A tryptophan on one of the target's helices marks this site, with a sheet of hydrophobic and charged side chains alongside. The target is an SRPBCC domain-containing protein from Priestia, possibly a single domain of it, and the binder is a 75-residue minibinder with two helices.

Target: MLAAVEKKEDGYIATYNRSLNHSVEKAWDTITKKDKLQKWMSNLEVVDLRKGGTIKFNMNDGTGNSFDISILDFEEQSYLQYEWGEGWVQFELSPKDDGCLLVLKEYIPRL

Starting binder: EEEEEEEEDEEFLAHNLMEAFQRAQKAALLIRELLRLRRRRGGDDDEDDDDEIEELLREYQEVQDEGEGSFFFAV

Nothing here is measured: every structure and outcome is a computed prediction. All mutations are in the binder.

## Mutant 1

With leucine 13 to glutamate, aspartate 46 to asparagine and alanine 27 to proline, is the predicted complex more or less stable?

Result: Less stable, with no reliable binding geometry. Glutamate puts charge where binder Leu13 rests against target Leu20, His22, Lys26 and Thr30, and proline may disrupt the first helix.

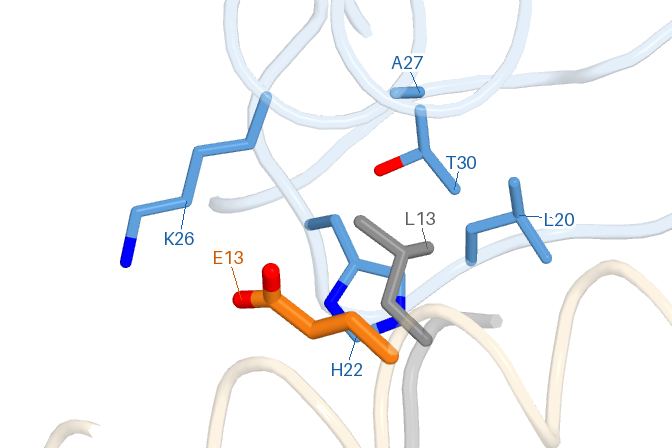
Leucine 13 to glutamate near target Leu20, His22 and Thr30, with the old side chain gray, the new orange and the target blue. In every panel, a dashed line is a polar contact in that particular model; a bond that most other predictions lack is treated as absent in the text.

## Mutant 2

Do glutamate 19 to serine, phenylalanine 21 to methionine, isoleucine 31 to threonine and glutamine 61 to isoleucine improve recognition?

Result: No, predicted recognition worsens, and placement is uncertain. Binder Phe21 normally nestles among target Trp40, Met41, Trp84, Phe91 and Leu104. Losing that ring could matter, as could losing the salt bridge from position 19 to target Arg18.

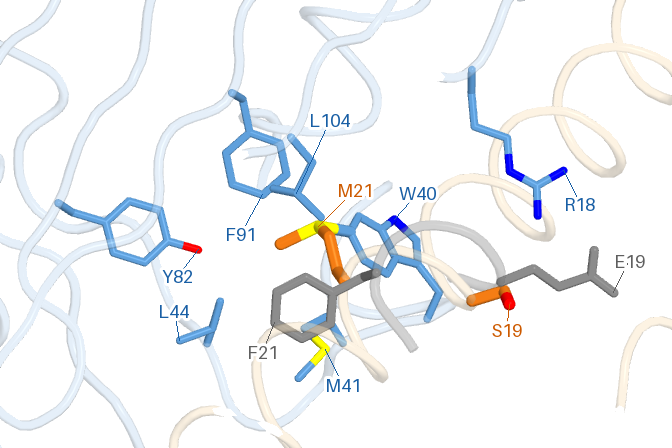
Phenylalanine 21 to methionine and glutamate 19 to serine, with target Arg18, Trp40 and Phe91.

## Mutant 3

Is a mutant with leucine 13 to histidine and glutamate 19 to tyrosine stronger or weaker than the running best?

Result: Predicted weaker, again without a dependable pose. It gives up both the leucine's nonpolar fit and the charge pairing with target Arg18; their effects cannot be separated.

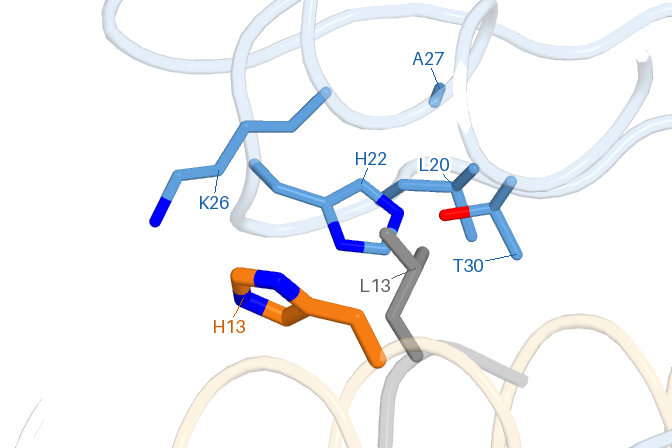
Leucine 13 to histidine beside target Leu20, His22 and Lys26.

## Mutant 4

Would methionine 18 to arginine and aspartate 50 to tryptophan help or hurt?

Result: Neither, by prediction. Arginine keeps the contact with target Trp40. Tryptophan trades salt bridges to target Lys7 and Arg110 for packing across Val5, Glu6, Lys7 and Tyr12, perhaps an even exchange. The starting design stays.

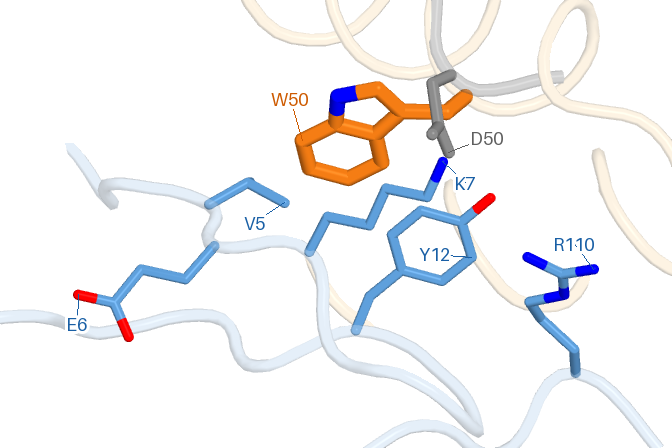
Aspartate 50 to tryptophan near target Val5, Lys7 and Tyr12.

## Mutant 5

Should we expect leucine 30 to methionine and aspartate 46 to glutamate to boost binding?

Result: No, expect no change. Binder position 30 has no lasting target contact, and either acid at 46 lies against target Arg110. Neither mutation is kept.

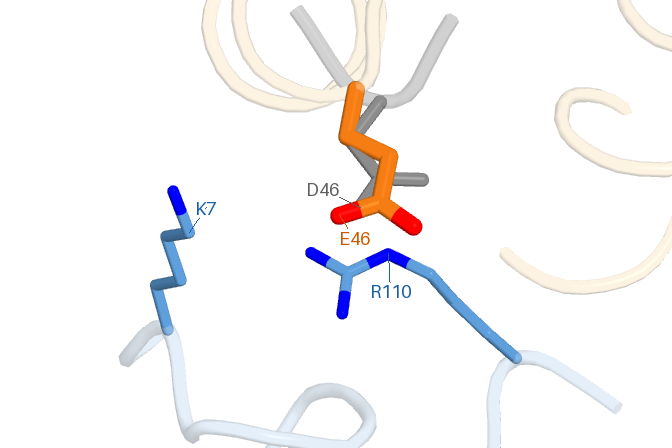
Aspartate 46 to glutamate with target Lys7 and Arg110.

## Mutant 6

Is there any benefit from asparagine 16 to glutamine, alanine 24 to leucine and alanine 74 to phenylalanine?

Result: Yes, a predicted benefit, and this becomes the running best. Alanine 24 reaches only target Leu104, whereas leucine also meets Ala14, Thr15, Tyr16, Lys105 and Glu106. Filling that space is a plausible, untested explanation. Glutamine retains a backbone hydrogen bond with target Arg18, while the phenylalanine finds no steady partner.

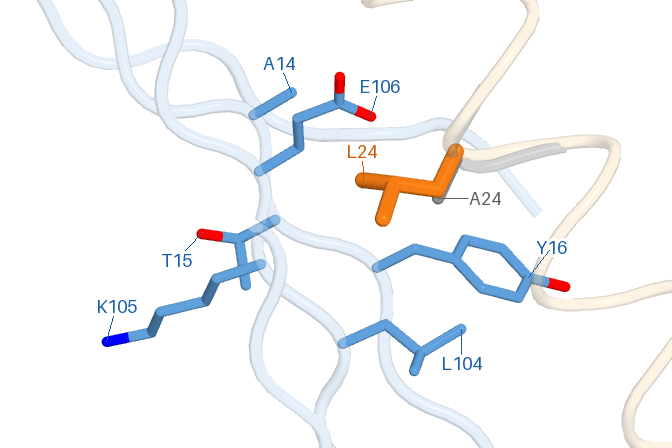
Alanine 24 to leucine among target Ala14, Tyr16 and Leu104.

## Mutant 7

With methionine 18 to arginine, alanine 27 to leucine, aspartate 46 to glutamate and aspartate 50 to tryptophan, is the complex more or less stable?

Result: More stable, as modelled, so all four carry forward. Arginine hydrogen-bonds to the target's Lys39 backbone, and leucine closes onto target Ala14. Tryptophan covers target Val5 and Tyr12, while glutamate takes over the salt bridge to Arg110. Three of these appeared in neutral mutants earlier, so the gain may come from the leucine, the combination or the changed background.

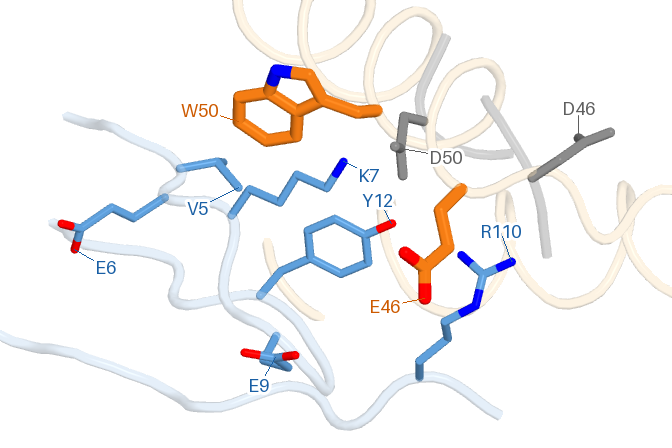
Aspartate 50 to tryptophan and aspartate 46 to glutamate, with target Lys7, Tyr12 and Arg110.

## Mutant 8

Do leucine 13 to serine, arginine 18 to leucine, leucine 24 to tyrosine and leucine 57 to tryptophan improve recognition?

Result: No, predicted recognition worsens sharply, and no pose is trustworthy. Serine shrinks a packing residue, while the aromatics may crowd the sheet around target Tyr16 and Val5, where leucines fit.

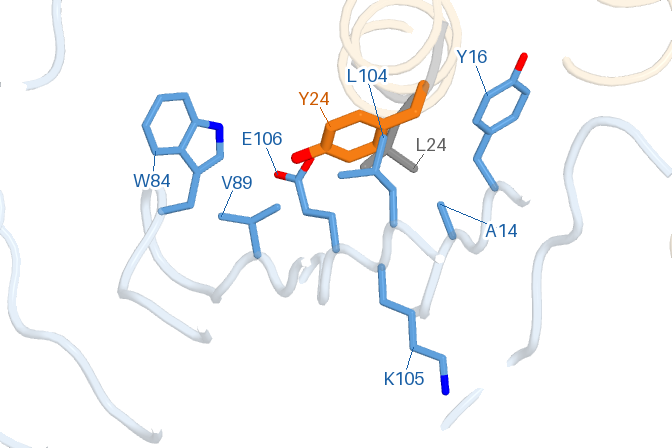
Leucine 24 to tyrosine near target Tyr16, Leu104 and Glu106.

## Mutant 9

Do leucine 17 to histidine and glutamine 61 to asparagine make a stronger or weaker binder?

Result: Stronger, by prediction, giving a new running best. Histidine keeps the leucine's contacts with target Thr30, Ile31, Trp40 and Leu102 and adds a hydrogen bond to the Ala27 backbone. Asparagine preserves the bond to the target's Ala3 backbone. Either could contribute.

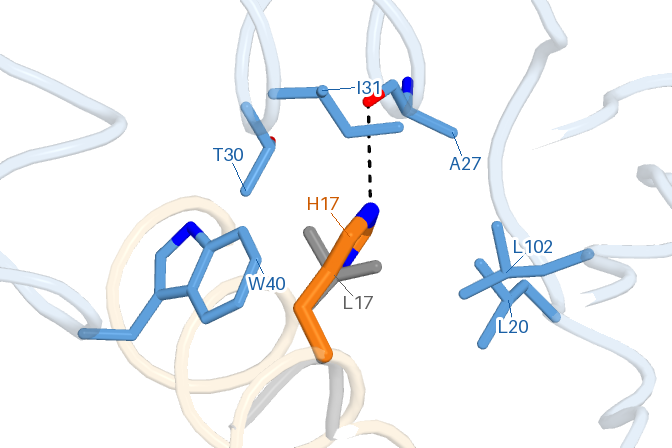
Leucine 17 to histidine among target Ala27, Ile31 and Trp40.

## Mutant 10

Would glutamine 16 to methionine and glutamate 19 to lysine help or hurt?

Result: They are predicted to hurt badly. Methionine loses the hydrogen bonds to target Arg18, and lysine, replacing a glutamate that only grazes that arginine, brings a like charge close. Lost bonding and repulsion probably combine.

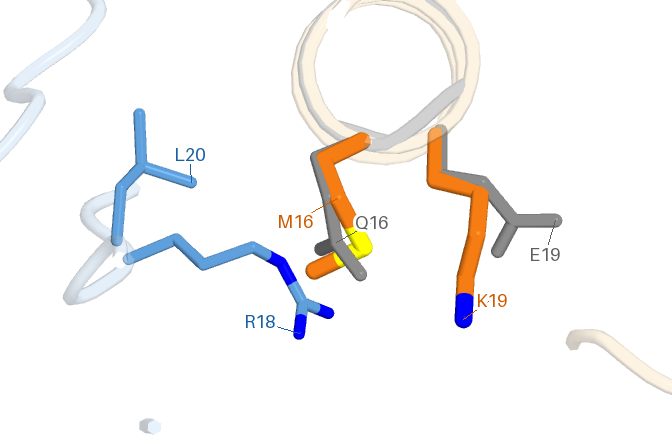
Glutamine 16 to methionine and glutamate 19 to lysine beside target Arg18 and Leu20.

## Mutant 11

Should we expect a boost from histidine 17 to tryptophan and leucine 57 to methionine?

Result: No, expect a decline. Methionine keeps the same partners, and tryptophan reaches further, to target Phe91, Leu93 and Leu104. Yet binder Glu11 loses its salt bridge to target Lys39, and binder Gln16 its backbone bond with target Arg18. The larger ring may displace the helix.

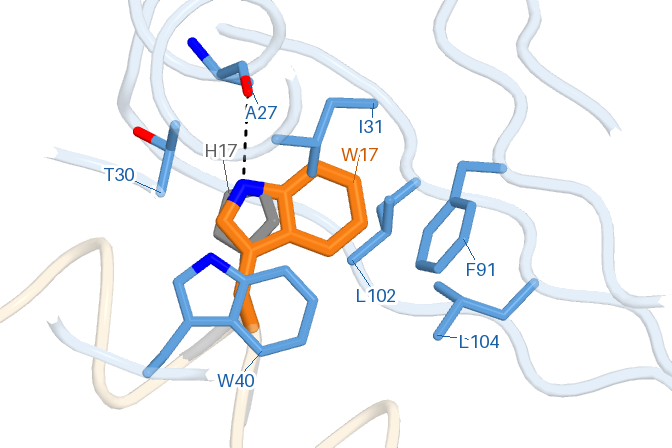
Histidine 17 to tryptophan among target Trp40, Phe91 and Leu102.

## Mutant 12

Any benefit from glutamate 11 to phenylalanine, leucine 13 to serine and alanine 14 to glycine?

Result: None; together they are a large predicted liability. The salt bridge to target Lys39 disappears. Serine hydrogen-bonds to target Thr30 but packs less, and glycine, a poor helix former, scarcely reaches target Trp40.

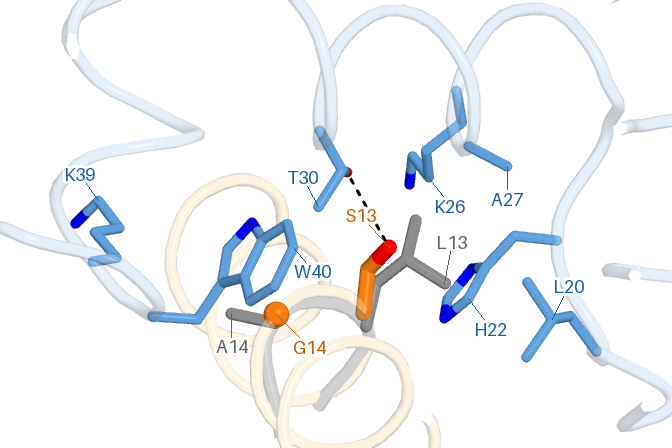
Leucine 13 to serine and alanine 14 to glycine, with target His22, Thr30 and Trp40.

## Mutant 13

With leucine 13 to glutamate, phenylalanine 21 to tyrosine, arginine 39 to valine and tryptophan 50 to leucine, is the complex more or less stable?

Result: Far less stable in the prediction, with no credible placement. The new charge at 13 and hydroxyl at 21 may both suit their largely nonpolar surroundings poorly, but neither is tested alone.

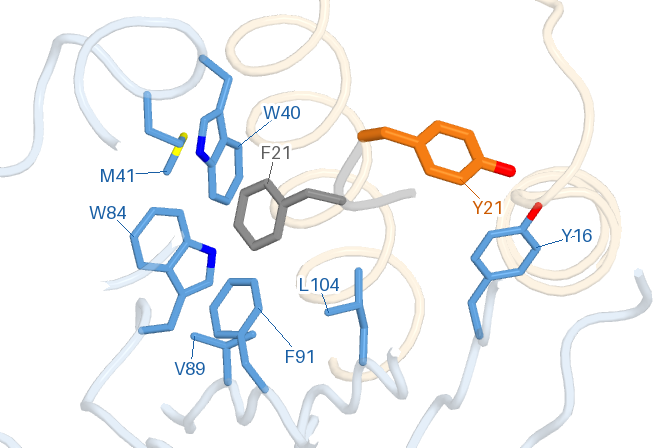
Phenylalanine 21 to tyrosine, laid onto the earlier design's pose, among target Trp40, Trp84 and Phe91.

## Mutant 14

Do aspartate 49 to glutamate and valine 75 to proline improve recognition?

Result: Yes, predicted recognition improves, and both join the running best. The longer acid hydrogen-bonds to target Tyr12 and forms a salt bridge with Arg110, which aspartate hardly reaches. Proline settles the previously unengaged binder tail against target Phe57, Phe67 and Trp84. Both plausibly help.

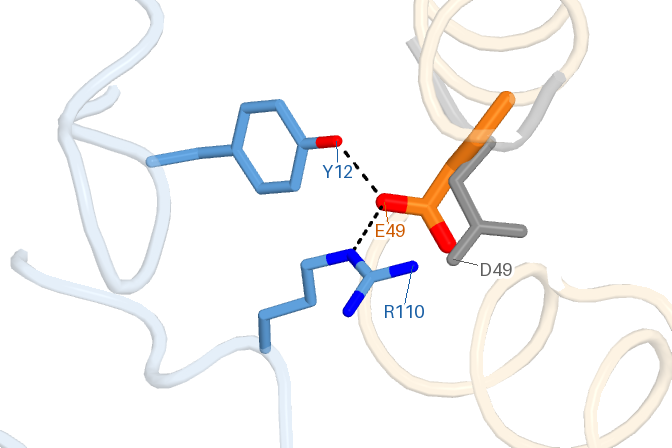
Aspartate 49 to glutamate with target Tyr12 and Arg110.

## Mutant 15

Is a mutant with glutamate 4 to aspartate, histidine 17 to isoleucine and alanine 20 to serine stronger or weaker?

Result: Neither; it is predicted about on par and is not kept. Binder position 4 stays off the interface. Isoleucine preserves most packing but loses the bond to target Ala27, while serine gains one to target Arg18, possibly compensating.

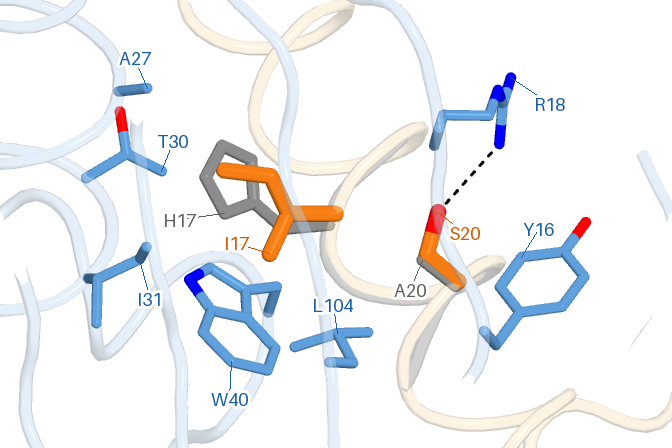
Histidine 17 to isoleucine and alanine 20 to serine, with target Arg18, Ala27 and Trp40.

## Mutant 16

Would glutamine 16 to leucine, alanine 20 to glycine, arginine 23 to phenylalanine and glutamine 25 to arginine help or hurt?

Result: Hurt, as computed. Leucine shifts from target Leu20 to Arg18, and phenylalanine keeps the Tyr16 contact. Arginine swaps hydrogen bonds to target Trp84 and Glu106 for a Glu106 salt bridge. Glycine loses packing on target Tyr16 and Arg18 and may loosen the helix.

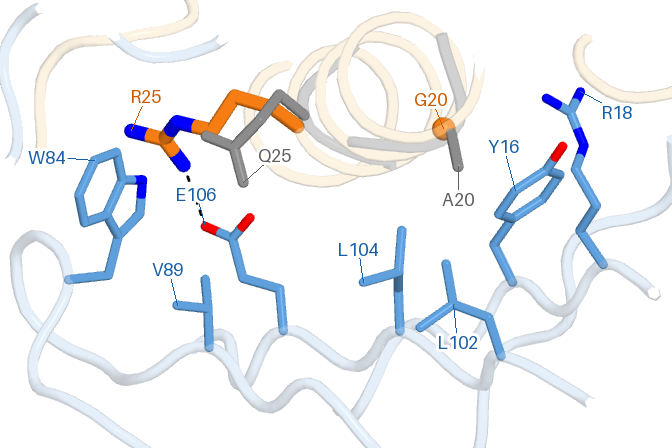
Glutamine 25 to arginine and alanine 20 to glycine, with target Tyr16, Trp84 and Glu106.

## What the target wants

The overall best is mutant 14, which includes the mutations of mutants 6, 7 and 9. It is predicted to bind far better than the start, with a confidently modelled interface.

Final binder: EEEEEEEEDEEFLAHQHREAFQRLQKLALLIRELLRLRRRRGGDDEEDEWDEIEELLREYNEVQDEGEGSFFFFP

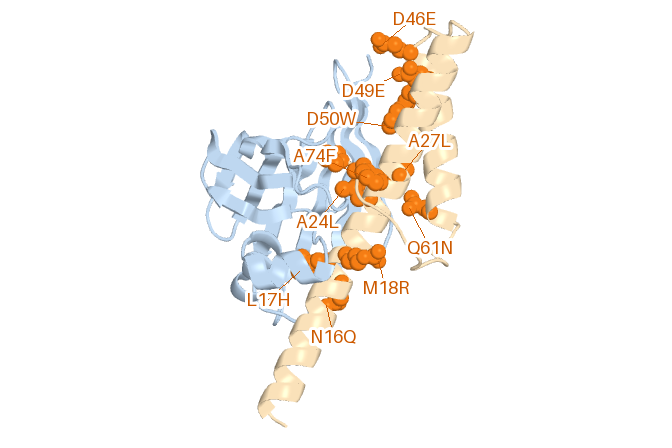
The final complex, with the target pale blue, the binder pale orange and side chains that differ from the start as orange spheres.

The predictions favor a first helix with closely fitted side chains: binder Leu13 against target Leu20 and Thr30, binder Phe21 among the aromatics around target Trp40, and leucines at 24 and 27 on the sheet. Position 17 accepts a medium-sized residue, with histidine adding a backbone hydrogen bond. Further along, they favor binder Trp50 and Leu57 over the strand bearing target Val5, and binder Pro75 against target Phe57 and Phe67.

Around this core, they favor acids at binder positions 11, 19, 46 and 49, facing target Lys39, Arg18, Lys7 and Arg110. They disfavor polar replacements at 13, lysine at 19, glycine or proline within the first helix, and bulky aromatics at 17 or 24. Because mutations always arrive in groups, each preference remains an inference.